Scientist: How can a small helical protein grip a surface where greasy side chains lie among charged and polar ones? That is the problem at this site on a PIN domain-containing protein from Pleurocapsales.

The target, possibly one domain of that protein: MKYLLDTHSLLWAVFEPDKLSTKAQKIISDQNNIICVSLISLWEISIKQNIGRLDIPKGFFEVVREGGFEMLSLTIPQIQQYRTLPLHHRDPFDRILVVQARQQKLILITRDSEISKYDVKIVKA

The starting minibinder: MSEEEEEEEEEEMREFFDELMKRAAEKAEEYLEEAENGNGEEALEKIIQMFLILIRRFAPILERLFQ

The predicted pose of the binder on its target:
Amino acid sequence: MKYLLDTHSLLWAVFEPDKLSTKAQKIISDQNNIICVSLISLWEISIKQNIGRLDIPKGFFEVVREGGFEMLSLTIPQIQQYRTLPLHHRDPFDRILVVQARQQKLILITRDSEISKYDVKIVKA
Amino acid sequence: MSEEEEEEEEEEMREFFDELMKRAAEKAEEYLEEAENGNGEEALEKIIQMFLILIRRFAPILERLFQ
């Protein structure tokens, strides 16, 4: 099965895995699952570091790159699909993750209840 | 990527995991205190959870960096 971590779930998986649900932990730790991480999440993290809202140790981006995740880039079709996404959620980073999960048929790992309003499969983080 | 850049990235990743393990150990001690105060099953489960992803997801990189 293929899963996509939202930004918070990625941070929990790396730094605070005890805060993830038991189901999310089993999914993420199972080497038979493909766990996707979007470059959009890494960009959000970098923005938060730049503005002082997040303190991440050196090496984080390299560890994520080497952690056996499947890295997703943003594509033009995904950008085009974003325009038609209903306004249930206002965070542009989360909205683009929904688009990526829908287009690539990924199960989104998230704790955000607003995401469940979209036509996307979720696992509660 | 040059060999020098690759070695620096590996050292940064070692330092990252050293810091990560330090944070995990501190948190595990907090859960052990909770276990002594009557929440032992939940505390043990959380301690296991903190290390499970580290061991299973990151094992290949940890093997390379520390062995």

Colleague: Two binder helices cover the site. From the first, F16 nestles among target V14, F15, P57, G59, F60 and V63. From the second, F58 meets target V63, G67 and F69. Polar contacts surround them. All structures and verdicts on binding here are computed, not measured. Each round changes the template, meaning the best binder so far.

Scientist: What does Q49E do, in the second helix?

Colleague: The predicted effect is strongly negative. Binder Q49 lies against target Q25 and hydrogen-bonds to it, whereas the variant has no reliable placement on the target. Glutamate adds charge and cannot donate a hydrogen bond, which may matter in this particular template.

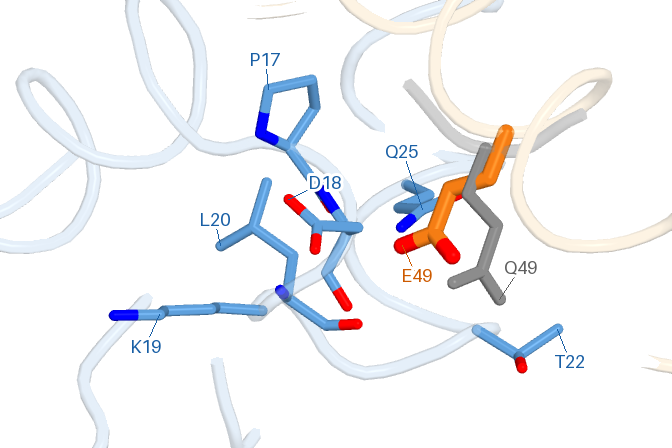
Q49E overlaid on the earlier design's pose near target D18, K19 and Q25, with the old side chain gray, the new one orange and target residues blue. Dashes in these pictures mark polar contacts in a single prediction; the discussion ignores those that don't recur across predictions.

Scientist: And F17A together with R56L?

Colleague: The modelled interaction gets much weaker. Binder F17 rests on target V63, while R56 touches target S29 and makes a backbone hydrogen bond with Q31. No dependable pose survives. Losing the ring or putting leucine at a polar edge could be responsible, but the two aren't separated.

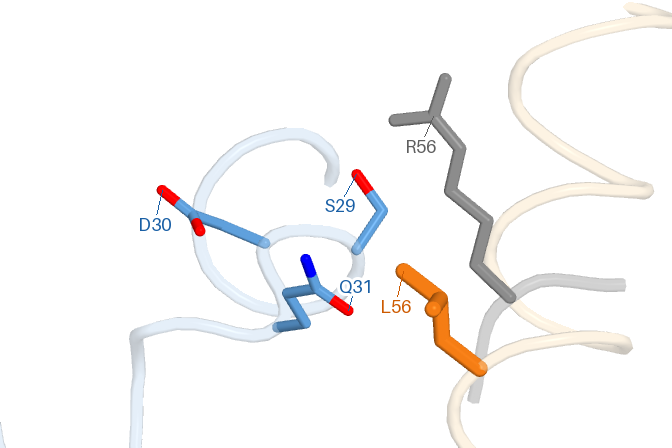
R56L beside target S29, D30 and Q31.

Scientist: What about E9R, in the first helix?

Colleague: The predicted effect is neutral, so the template stays. Binder E9 forms a salt bridge with target R65 but sits near the like-charged target E62. Arginine pairs with E62 instead. Trading one bridge for another seems to come out even.

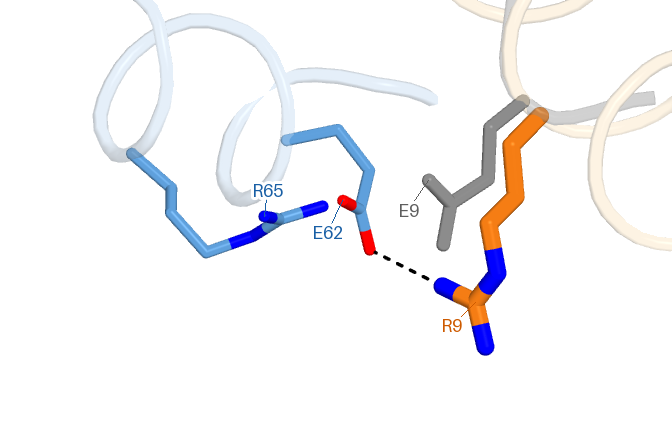
E9R with target E62 and R65.

Scientist: How do F16Y and I53E fare as a pair?

Colleague: They have a large negative predicted effect, and the complex can't be placed with confidence. Binder F16 fills a largely nonpolar hollow, and I53 contacts target A13 and I28. Burying either a hydroxyl or a carboxylate there could be costly, though neither can be singled out.

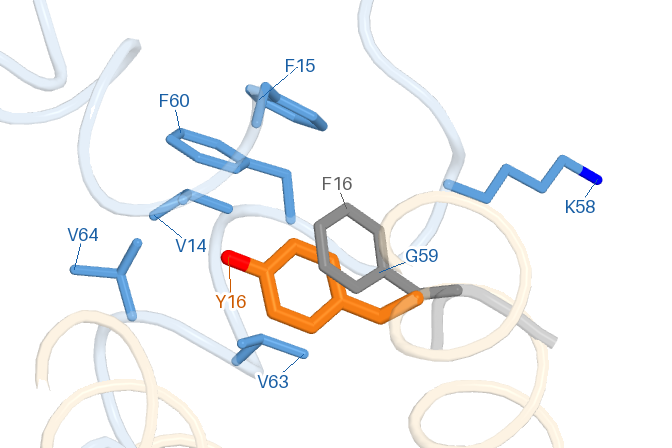
F16Y superimposed on the earlier design's pose, among target V14, F15, G59, F60 and V63.

Scientist: What happens with I61D?

Colleague: A far weaker modelled interaction results, with no trustworthy pose. Binder I61 leans on target E66. Aspartate offers less hydrocarbon and would bring negative charge near that glutamate, a plausible source of repulsion.

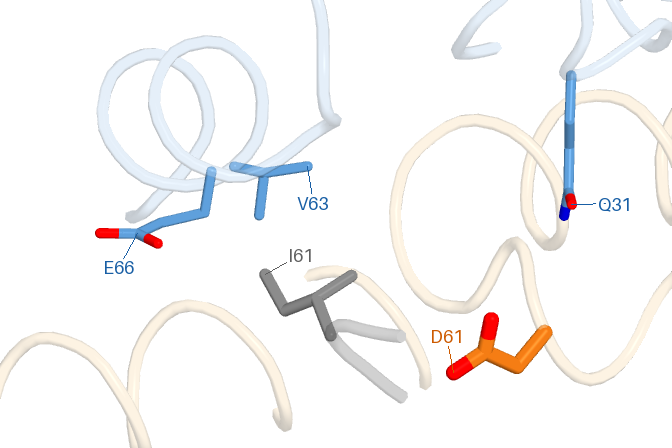
I61D laid onto the earlier design's pose near target Q31, V63 and E66.

Scientist: And A24R, in the first helix?

Colleague: The predicted effect is positive, and this becomes the template. Alanine makes no lasting target contact. Arginine reaches the backbone of target A13 and V14 with hydrogen bonds and lies against P17, probably because it combines length with donors suited to carbonyl oxygens. Elsewhere, binder L20 gains target V14, binder E45 pairs with target K26, and binder Q49 moves its hydrogen bond from target Q25 to S29.

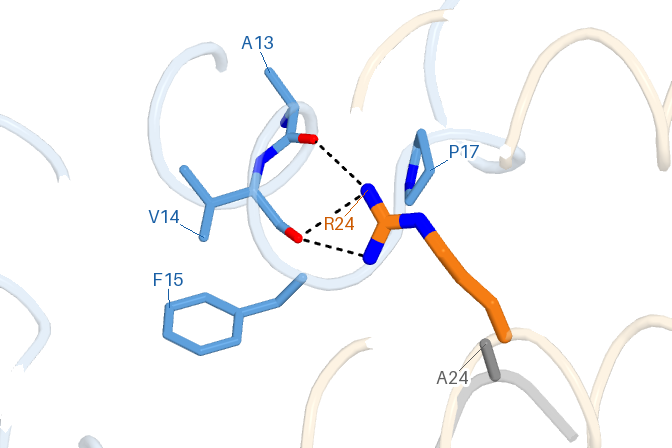
A24R alongside target A13, V14, F15 and P17.

Scientist: Where does F58H leave things?

Colleague: With a much weaker modelled interaction. Phenylalanine sits firmly against target V63, G67 and F69, which histidine only grazes. Salt bridges to target D18 and K26 also disappear. The smaller, more polar ring appears to suit this greasy patch poorly.

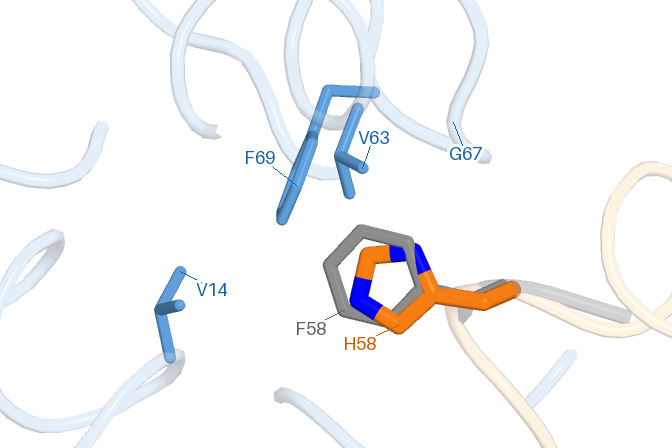
F58H facing target V14, V63, G67 and F69.

Scientist: What about Q49E on this template, combined with I61V?

Colleague: The modelled interaction is essentially unchanged, and neither is kept. Like the glutamine, binder E49 touches target Q25 and hydrogen-bonds to S29. Valine keeps target E66 but loses the contact isoleucine now has with V63. So glutamate's earlier cost depends on context. Perhaps R24 steadies the pose, although I61V differs too.

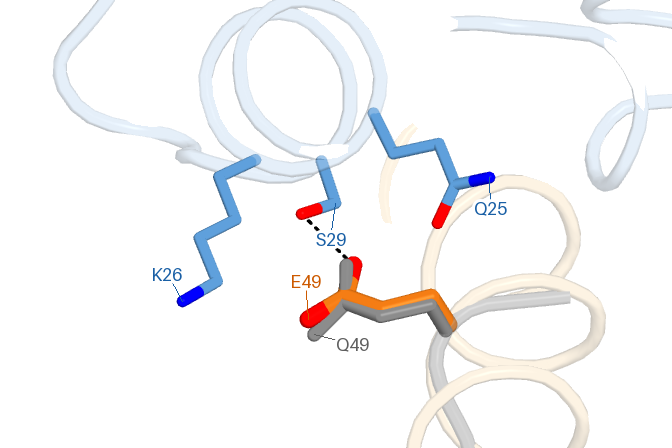
Q49E next to target Q25, K26 and S29.

Scientist: How about E9A with L20V?

Colleague: Their predicted effect is negative. Alanine gives up binder E9's contacts with target E62 and R65. Valine retains target F15 but no longer reaches V14 as leucine does, and polar links to target K26 and S29 go too. Either shortened side chain might account for the loss.

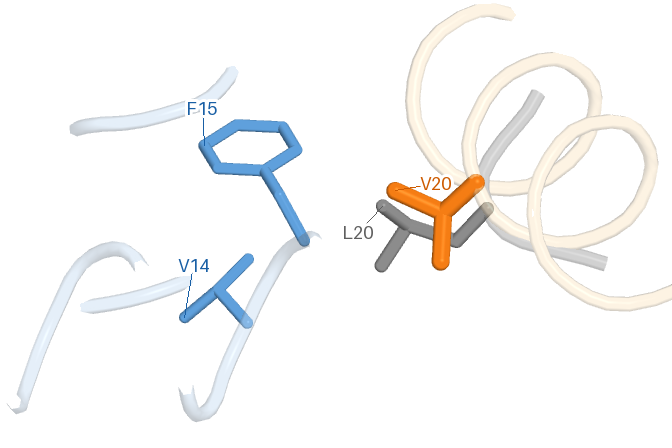
L20V near target V14 and F15.

Scientist: And Y31K?

Colleague: The modelled interaction gets weaker. Binder Y31 lies against target D18 and hydrogen-bonds to it. Lysine stays in contact and forms a salt bridge, but binder R24 loses its bond to target A13, and binder I61 slips off target V63. An exposed charge pair may be worth less than a rigid ring with a well-placed hydroxyl.

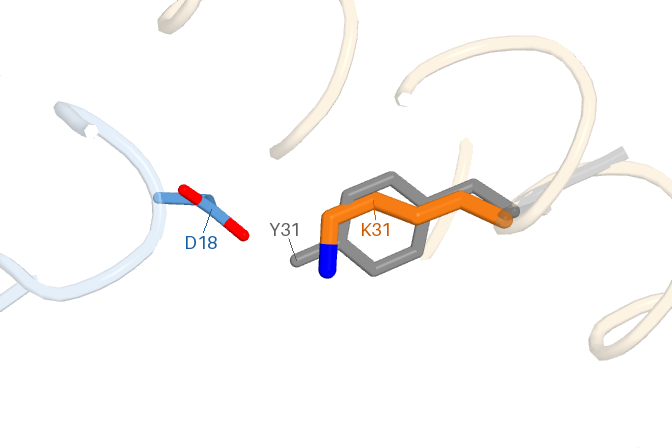
Y31K beside target D18.

Scientist: What comes of Q49M with I61L?

Colleague: A stronger modelled interaction, so both enter the template. Methionine stays against target Q25 without glutamine's hydrogen bond to S29. Leucine touches target V63 and E66, just as isoleucine does. Binder M13 regains target E66, while a few other contacts fade. Better nonpolar fit is possible, but the contacts don't clearly explain the gain or assign it to one change.

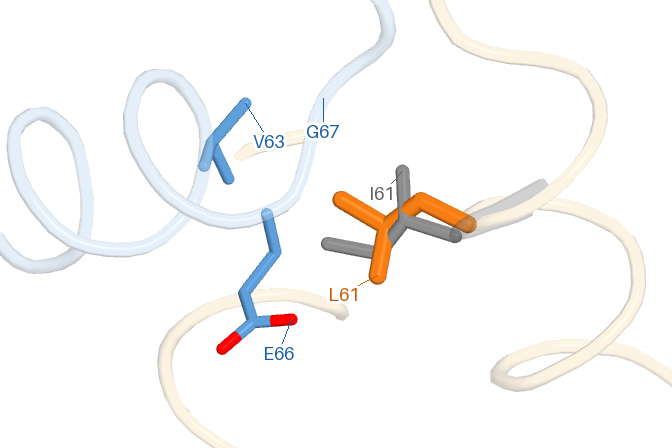
I61L against target V63, E66 and G67.

Scientist: What does G40P do, near the start of the second helix?

Colleague: Its predicted effect is negligible, and the template stands. Neither residue has a steady target contact, and proline is often tolerated where a helix begins.

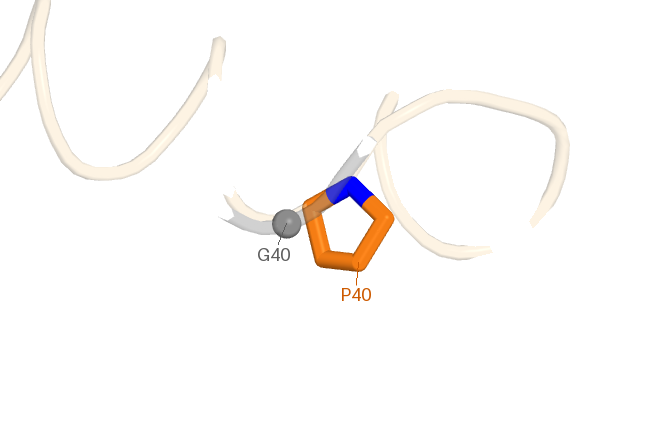
G40P, with no target residue close enough to draw.

Scientist: And R24M with M50H?

Colleague: Together they weaken the modelled interaction. Methionine at binder position 24 loses arginine's bonds to the target backbone and its contact with P17. Histidine at 50 keeps target P17 but lets go of D18. New contacts with target P57 appear without making up the difference. The missing donors are a likely factor, though histidine may contribute.

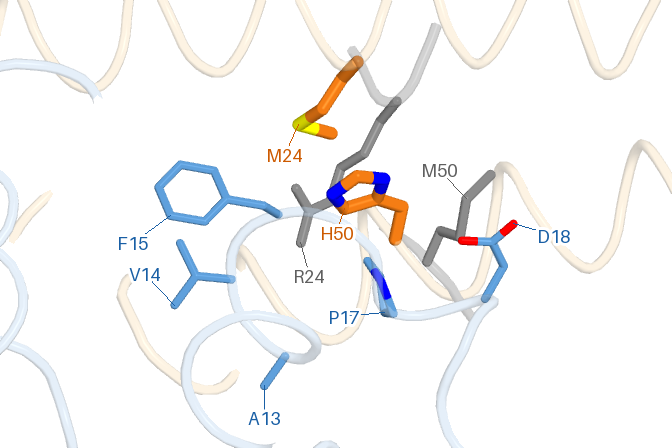
M50H and R24M near target A13, V14, F15, P17 and D18.

Scientist: What is the result of F17V with R24A?

Colleague: The predicted effect is sharply negative. Valine scarcely reaches target V63, where phenylalanine rests, and alanine loses all of arginine's hold. Binder F58 also leaves target G67. Undoing A24R presumably costs something, so the smaller residue at 17 can't take all the blame.

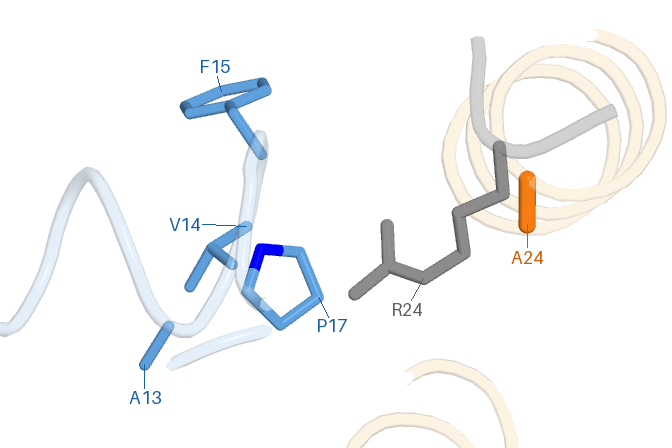
R24A with target A13, V14, F15 and P17.

Scientist: How does A59G turn out?

Colleague: The modelled interaction holds about level, and the change isn't kept. Alanine only brushes target Q31, and glycine has no lasting contact. Binder R24 shifts a backbone hydrogen bond from target A13 to F15. The methyl group seems to add little.

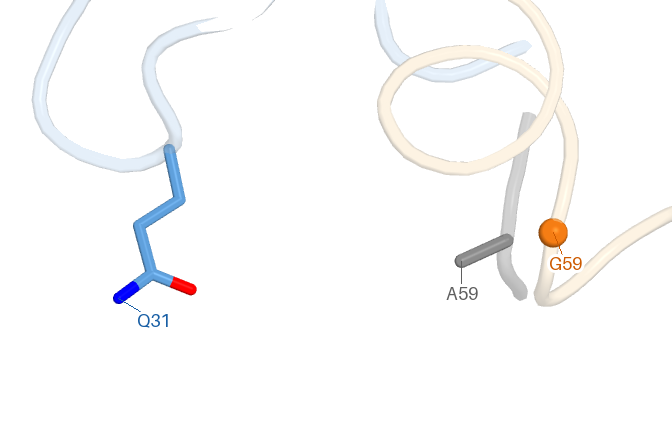
A59G near target Q31.

Scientist: And R57L, in the second helix?

Colleague: Here the predicted effect is positive, and the template takes it on. Binder R57 hydrogen-bonds to the backbone of target I28, D30 and G68 and touches I28 and I35. Leucine sheds the side-chain bonds and settles against target I28 and F69, keeping the main-chain bond to G68. Binder M49 and L52 also gain target S29. A nonpolar side chain may fit this spot better, sparing the cost of stripping water from a charge.

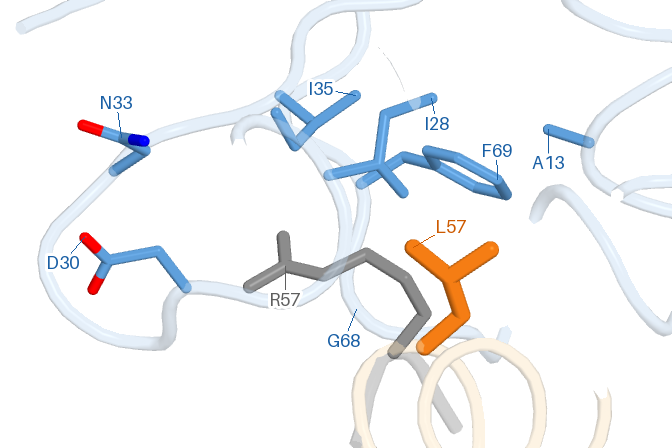
R57L among target I28, D30, I35, G68 and F69.

Scientist: What about K27Y?

Colleague: It makes the modelled interaction weaker. Binder K27 lies against target D18, whereas tyrosine only skims target F15 and E16. Binder L20, M50 and L52 lose contacts as well. A flexible, positive side chain probably suits this acidic neighbourhood better than a bulky ring.

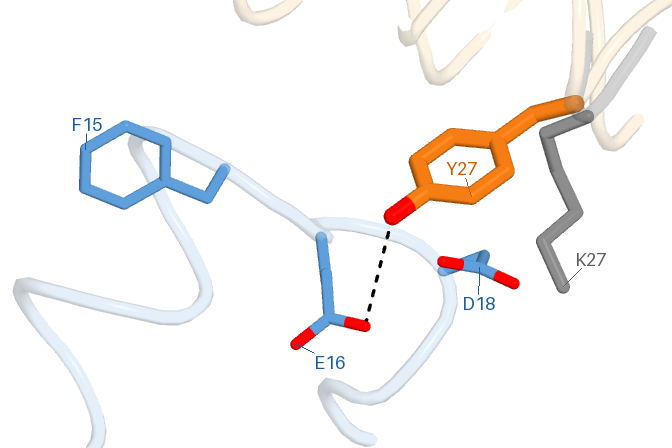
K27Y near target F15, E16 and D18.

Scientist: Which design comes out best overall?

Colleague: The one carrying A24R, Q49M, R57L and I61L. Its modelled interaction is far stronger than the starting binder's, and its pose is predicted with confidence.

Its sequence: MSEEEEEEEEEEMREFFDELMKRRAEKAEEYLEEAENGNGEEALEKIIMMFLILIRLFAPLLERLFQ

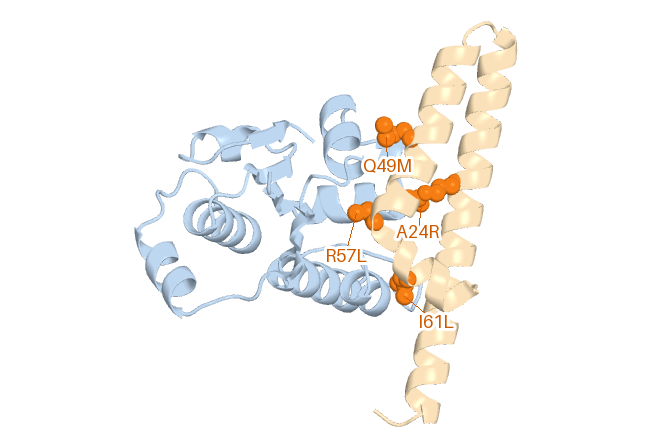
The whole final complex, with the target pale blue, the binder pale orange and side chains that differ from the start as orange spheres.

Scientist: So what does this target want from a binder?

Colleague: The predictions favor a full nonpolar centre. That means phenylalanine at binder position 58 against target V63 and F69, with leucine at 57 against target I28 and F69. Binder F16, F17, L20 and I53 complete that surface, and M49 and L61 suit its margins, though the evidence for these comes from paired changes.

Around the centre, they favor specific polar partners: arginine at binder position 24 for the target backbone near V14, with lysine at 27 and tyrosine at 31 beside target D18. Binder position 9 accepts either charge, and 40 and 59 tolerate the changes tried.

They argue against shrinking the central side chains or making them polar, against aspartate at binder position 61 near target E66, and against assuming that a new salt bridge, or more hydrogen bonds, will outweigh a good fit.